Q: The target is a siderophore-related nonribosomal peptide synthase from Paraburkholderia, possibly just one domain: MNGEVTELRDHAFARAAEANAHKDAESTELSAAIRCEAATRARVAISHQRLLRQRALVHGLAVGGVDQSFARHCLQGLEDSFHALSLIWEMRLHKLDALLDSEAR

The starting binder is a nanobody: QVKLEESGGGLVQAGGSLRLSCAASGRTLSSYDVGWFRQTPGKERELVAAIFSSGGRTHYADSVKGRFTISRDNAKSTVYLQMNSLKPEDTAVYYCAALSGSTRRIYWGPGTQVTVSS

Modelled complex:
């Protein structure tokens, strides 16, 4: 998929591994932030898969010379949803960064 | 539910300053992570700055570090974005948004236009 999702996914994996290593010694706030990031990450992954499937459908209709207007309308909705979820995920990852950096000090 | 309203936008010359406000009604923002986002026509909305619900911890996009400062006044249920040394590339609609730790939803304000003239 695109580089933005891959970069967020790679960052999320690294931060989740670090957060899990601190879990037993951490505050209630860090524990909640870990759970919120993981839940959002799962939703982003589902939304991404739906987006990829719809892109493939639109492409196949276009190649086949079939009317793609309805499929493109649905695609726009999925793109908007994926972007909104990605913004939420970015916020939650930066919160983890801030909490983990504070704990390391 | 949280209802957000931005204010403080407008036209300013390059090098100038503006202070944006994001006020909540119905609930306080004290338990929310709050972010400022911006969007130019034809581009996706992007995160500018965030202030998290605990400890006053913050995050800034690289493009605004050192120029913008986000702050929170819980007594007034308001989050501010102080924007200094403004550049024409800062021109955008600015949105505030709130996330609670317990929900998967983001609550958006309607946005305020910031225009920086050269």
């Amino acid at each position: 998929m695109n580089g933005e999702v891959t970069e967020l996914r790679d960052h999320a994996f690294a931060r989740a591994a670090e957060a899990n290593a601190h879990k037993d010694a951490e505050s209630t706030e860090l524990s909640a932030a870990i759970r919120c990031e993981a839940a959002t990450r799962a939703r982003v992954a589902i939304s991404h898969q739906r987006l990829l499937r719809q892109r493939a459908l639109v492409h196949g209709l276009a190649v086949g010379g079939v009317d793609q207007s309805f499929a493109r309308h649905c695609l726009q909705g999925l793109e908007d949803s994926f972007h909104a979820l990605s913004l939420i995920w970015e916020m939650r990852l930066h919160k983890l960064d801030a909490l983990l950096d504070s704990e390391a000090r | 539910q949280v209802k957000l309203e931005e204010s403080g936008g407008g036209l300013v010359q390059a090098g100038g300053s503006l202070r944006l406000s994001c006020a909540a009604s119905g609930r306080t923002l004290s338990s929310y992570d709050v972010g400022w986002f911006r969007q130019t026509p034809g581009k996706e909305r992007e995160l500018v700055a965030a202030i998290f619900s605990s400890g006053g911890r913050t995050h800034y996009a690289d493009s605004v570090k050192g120029r913008f400062t986000i702050s929170r006044d819980n007594a007034k249920s308001t989050v501010y974005l102080q924007m200094n040394s403004l550049k024409p590339e800062d021109t955008a609609v600015y949105y505030c948004a709130a996330l609670s730790g317990s929900t998967r939803r983001i609550y958006w304000g309607p946005g305020t236009q910031v225009t920086v003239s050269s």

Where is the site?

A: It is a mostly helical surface mixing hydrophobic and charged residues. All structures and binding changes here are computed predictions, not observations. Numbering is sequential along each chain, without an antibody scheme.

Q: What do the binder swaps D33T/S53D/L99V do?

A: D33 forms a salt bridge and S53 a hydrogen bond with target K95, while binder L99 lies against target I88 and M91. The variant scores far below the parent sequence, meaning the best design so far. No reliable pose emerges, though disturbing the lysine's partners may contribute.

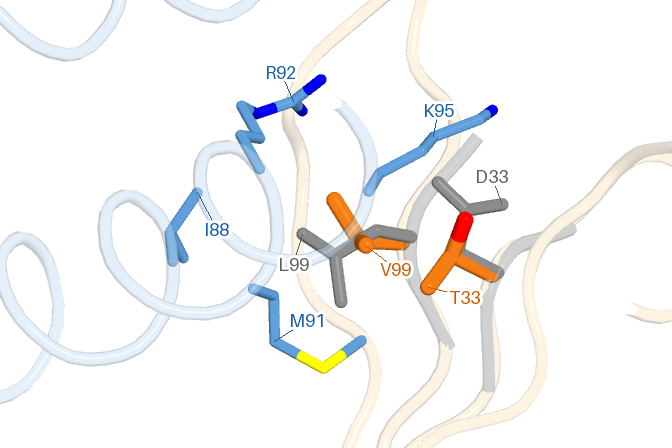
L99V and D33T on the earlier pose near target I88, M91 and K95, with old side chains gray, new ones orange and target residues blue. Dashes in these pictures mark polar contacts in a single prediction; the discussion ignores those that don't recur across predictions.

Q: What about G101S/I106L?

A: G101 grazes target C36, and I106 rests on target I88. The variant scores about level, so the parent sequence stays. The binder sits differently, with L106 against target E90, M91 and H94, and S101 lacking a steady partner. New contacts may offset lost ones.

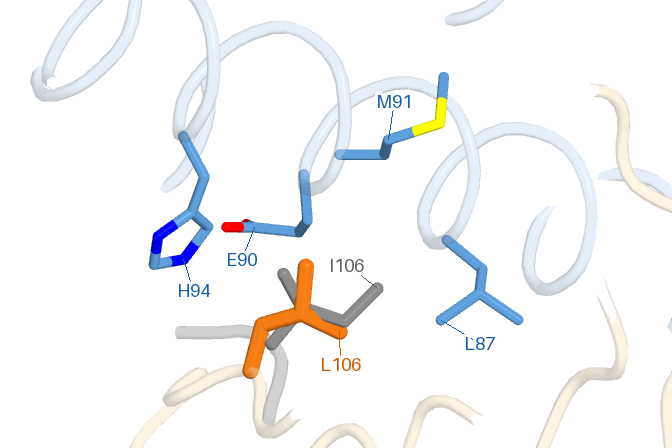
I106L near target E90, M91 and H94, with the old binder overlaid on the new pose.

Q: And H59E/T103E?

A: H59 hydrogen-bonds to target H94, as T103's backbone does to target R92. The pair is expected to hurt greatly. The binder's placement is uncertain, but burying new charges could be costly.

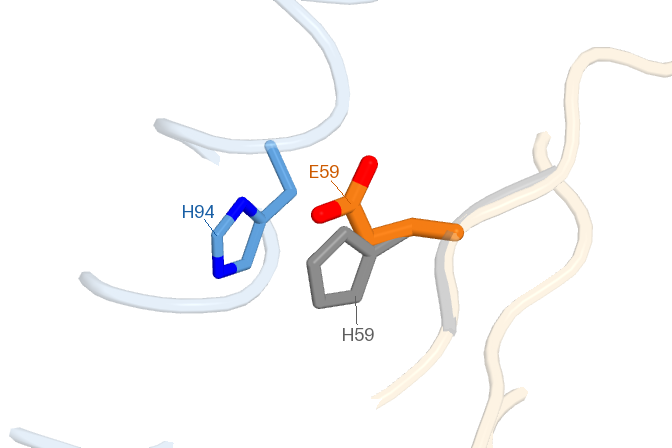
H59E on the earlier pose beside target H94.

Q: How does L99I/G101Y fare?

A: Binder L99 contacts target I88 and M91, and G101 brushes target C36. This scores below the parent sequence, with no dependable pose. Branching near the backbone or added bulk might strain the CDR3 loop.

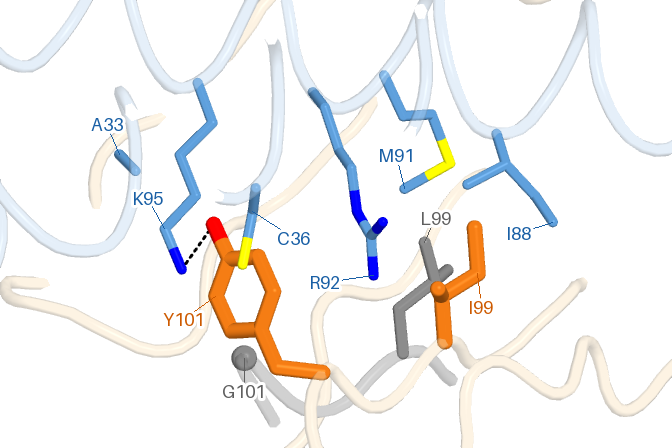
L99I and G101Y near target C36, I88 and M91.

Q: What about L99A/T103V?

A: Binder L99 contacts target I88 and M91, and T103's backbone bonds to target R92. The variant scores far above the parent sequence and replaces it. V103 nestles against target C36, A39, T40 and R43, with a backbone hydrogen bond to that arginine. A99's backbone bonds to target R92. Binder W108 gains target A84 and I88, while binder F37 loses target M91. Alanine may let the loop settle while valine adds nonpolar contact.

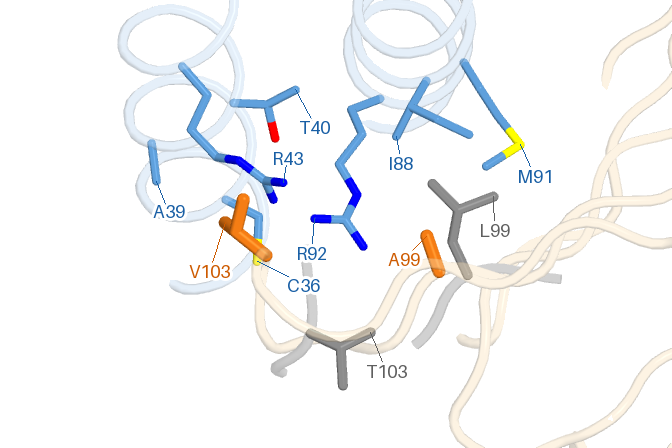
T103V and L99A near target C36, A39, T40, R43 and R92.

Q: From there, what does S54N/S102K/I106F do?

A: S54 touches target E29, binder S102 grazes target R92, and I106 rests on target I88. The set is expected to hurt badly. In an altered pose, F106 meets target L87, E90, M91 and H94, N54 skims target H83, and K102 has no stable contact. The lysine may be repelled by target R92.

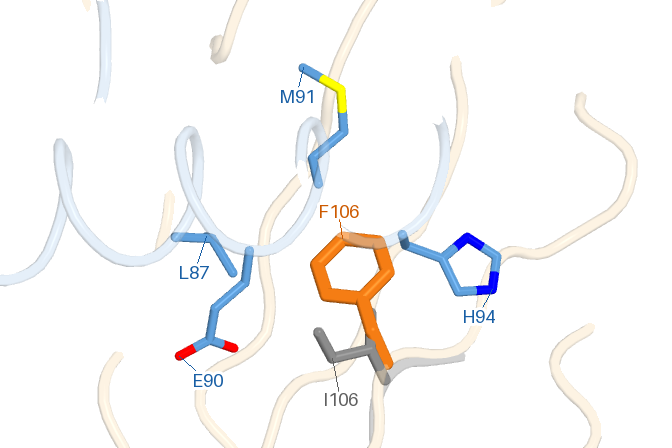
I106F near target L87, E90, M91 and H94, with the old binder overlaid on the new pose.

Q: And F52L/S100R/R104S?

A: F52 covers target M91, H94 and K95, S100's backbone bonds to target R92, and R104 brushes target R43. The result scores far below the parent sequence and cannot be placed reliably. Losing the ring or putting arginine beside arginine could be responsible.

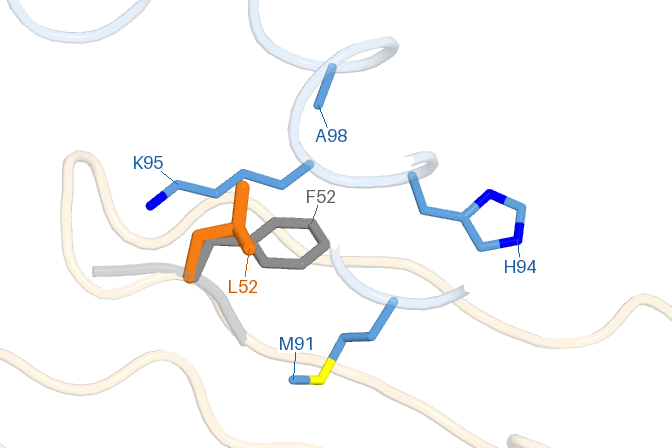
F52L on the earlier pose near target M91, H94 and K95.

Q: How about G35D/A50S/S54T?

A: G35 just reaches target M91, A50 sits against it, and S54 touches target E29. These swaps are expected to hurt greatly. No clear pose results, but polar groups plausibly suit the methionine poorly.

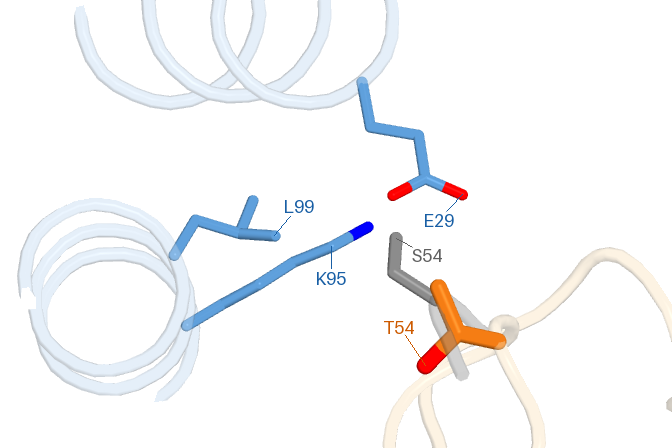
S54T on the earlier pose near target E29, K95 and L99.

Q: What happens with D33N/S54T/H59M?

A: In this parent sequence, D33 forms salt bridges with target R92 and K95, S54 meets target E29, and H59 bonds to target H94. The variant scores far below it, with its pose unresolved. Removing D33's charge and H59's hydrogen bond may both matter.

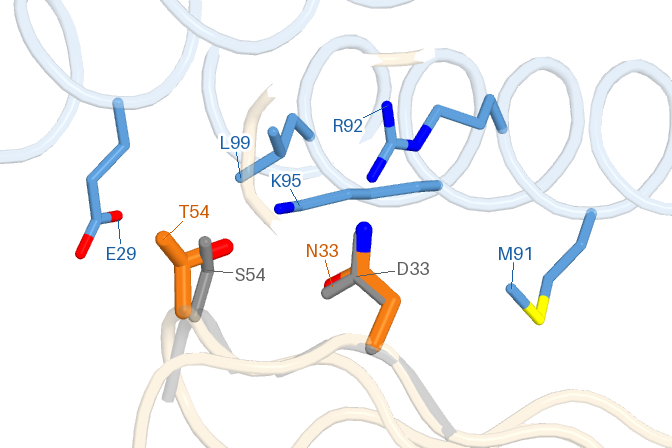
D33N and S54T on the earlier pose near target E29, R92 and K95.

Q: And V103T/I106L?

A: V103 lies against target C36, A39, T40 and R43, and I106 against target I88. The pair is expected to hurt severely. The binder shifts, leaving T103 without a steady partner and L106 on target E90 and M91. Sizes hardly change, so polarity or branching probably matters.

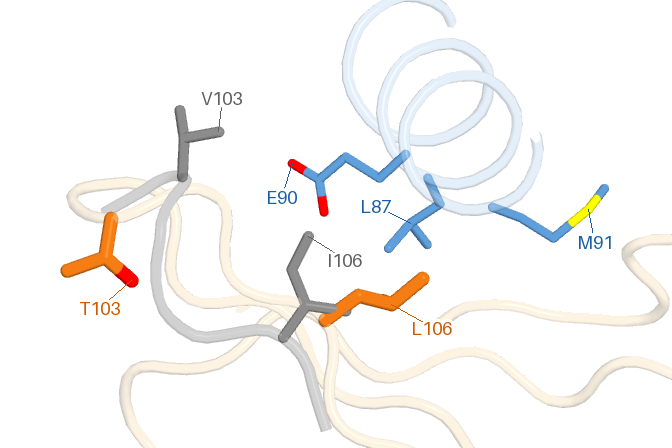
I106L and V103T with target L87, E90 and M91, the old binder overlaid on the new pose.

Q: What about D33E/H59D?

A: D33 pairs with target R92 and K95, and H59 with target H94. This scores far below the parent sequence, without a trustworthy pose. Glutamate keeps the charge, so its extra length or the histidine's replacement may be the problem.

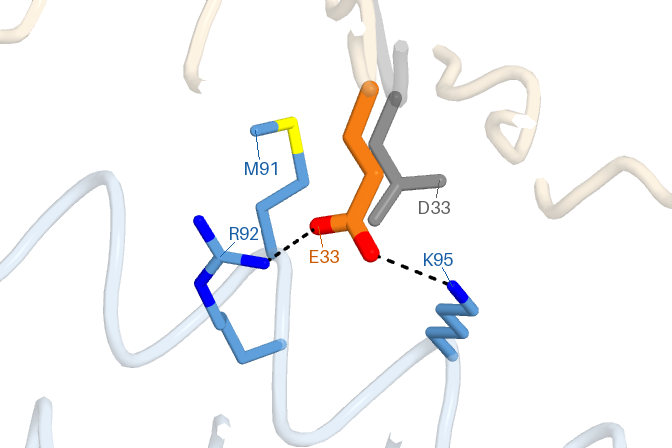
D33E near target M91, R92 and K95.

Q: How does D33S/A99L fare?

A: D33 has those same salt bridges, and A99's backbone bonds to target R92. Together the swaps are expected to hurt greatly. New contacts are uncertain, but lost charge and restored bulk are both plausible causes.

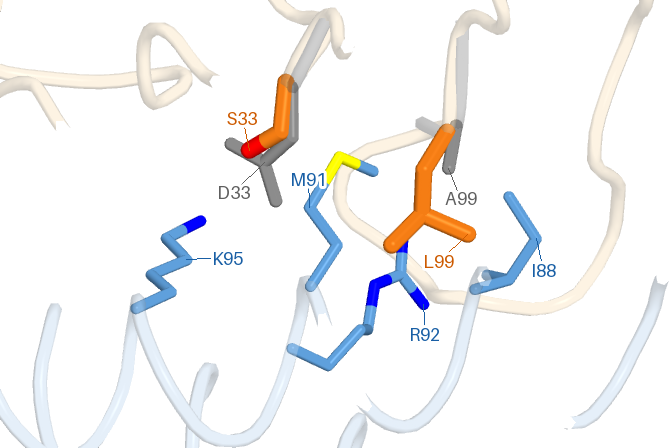
D33S and A99L on the earlier pose near target I88, R92 and K95.

Q: And D33G/G35P/G101K?

A: D33 pairs with target R92 and K95, G35 skims target M91, and G101 grazes target C36 and R92. The variant scores far below the parent sequence and finds no convincing pose. Proline may distort the fold, and the more positive charge may suit this basic patch poorly.

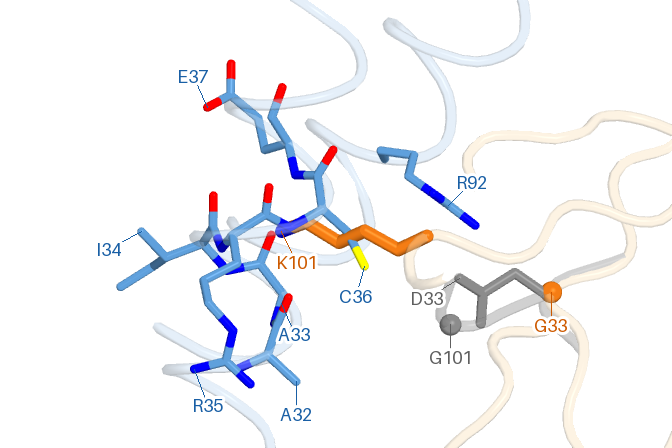
G101K and D33G on the earlier pose near target R35, C36 and R92.

Q: What does A99L/I106L do?

A: A99's backbone bonds to target R92, and I106 rests on target I88. This is expected to hurt badly. In a different pose, binder L99 meets target L87 and E90, and L106 meets target E90, M91 and H94. The leucines may not fit the previous arrangement.

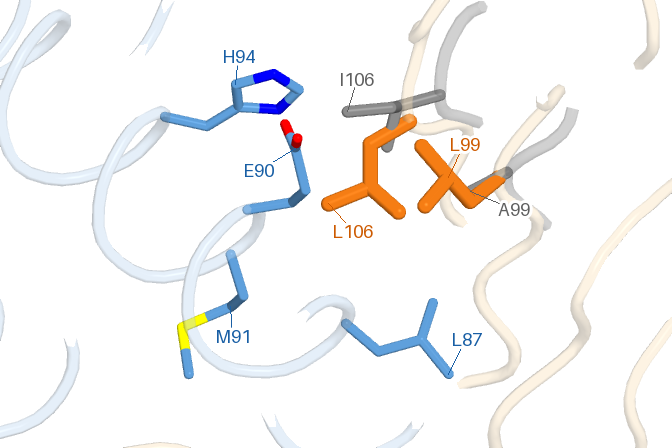
I106L and A99L near target L87, E90, M91 and H94, with the old binder overlaid on the new pose.

Q: How about S54E/G101Y?

A: S54 touches target E29, and G101 lightly contacts target C36 and R92. The pair scores far below the parent sequence. With no reliable pose, repulsion between glutamates and crowding by tyrosine remain guesses.

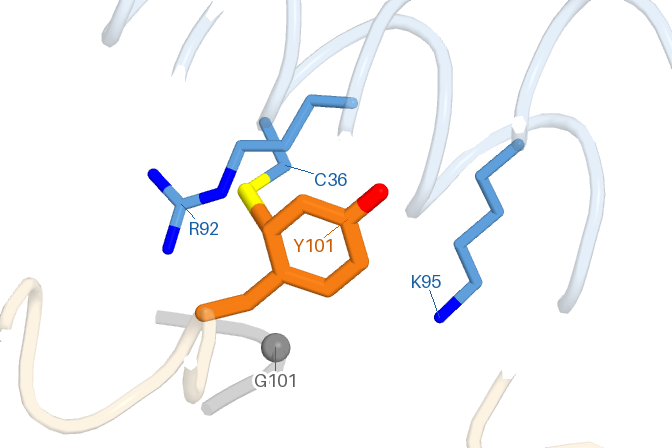
G101Y near target C36, R92 and K95.

Q: And S100D/R104P/I106F?

A: S100's backbone bonds to target R92, R104 brushes target R43, and I106 rests on target I88. The set is expected to help and is kept. D100 retains the backbone bond, P104 contacts target A39 and makes a backbone hydrogen bond with target R43, and F106 spans target R43, L85 and I88. Target M91 regains binder F37 but loses binder L47 and F52. Binder F52 gains target A98, D33 loses its bridge to target R92, and binder E44 nears the like-charged target E4. A stiffer, less positive loop probably suits the target's arginines, though no single swap can be credited.

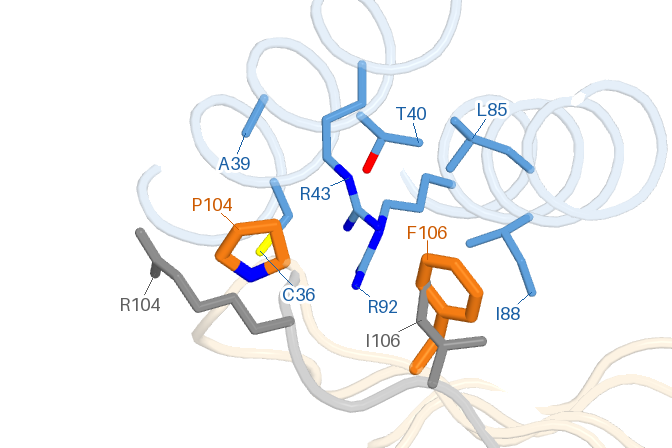
I106F and R104P near target A39, R43, L85 and I88.

Q: Which design is best overall?

A: The one carrying L99A/S100D/T103V/R104P/I106F, which scores far above the start and has a confidently predicted interface: QVKLEESGGGLVQAGGSLRLSCAASGRTLSSYDVGWFRQTPGKERELVAAIFSSGGRTHYADSVKGRFTISRDNAKSTVYLQMNSLKPEDTAVYYCAAADGSVPRFYWGPGTQVTVSS

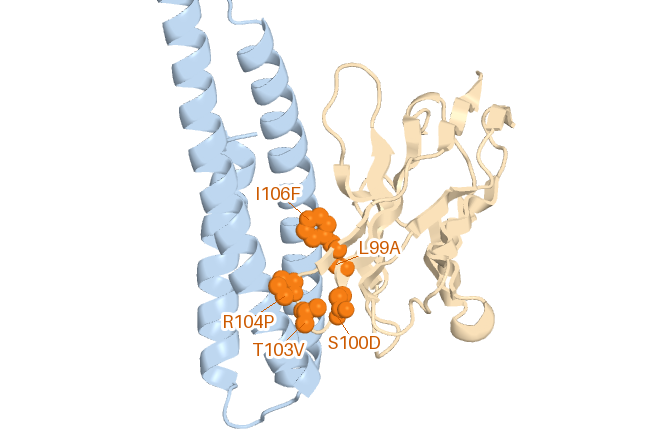
The final complex, with the target pale blue, the binder pale orange and side chains that differ from the start as orange spheres.

Q: What does this target want from a binder?

A: The predictions favor keeping binder D33 and S53 at target K95, aromatic F52 and hydrogen-bonding H59 at target H94, and small S54 at target E29. Nonpolar binder F37, A50 and W108 cover the patch around target L87, I88 and M91.

In CDR3, they favor small A99, acidic D100, nonpolar V103, rigid P104 and aromatic F106 together. The backbones of D100 and V103 end up bonded to target R92, and that of P104 to target R43. Context matters, since F106 also appears in a variant that scores far below its parent sequence.

They disfavor variants that replace D33 or H59, add positive charge at binder positions 100 to 102, put bulk at 101, or bring polar groups beside target M91. All swaps come in groups, so these preferences for single positions remain inferences.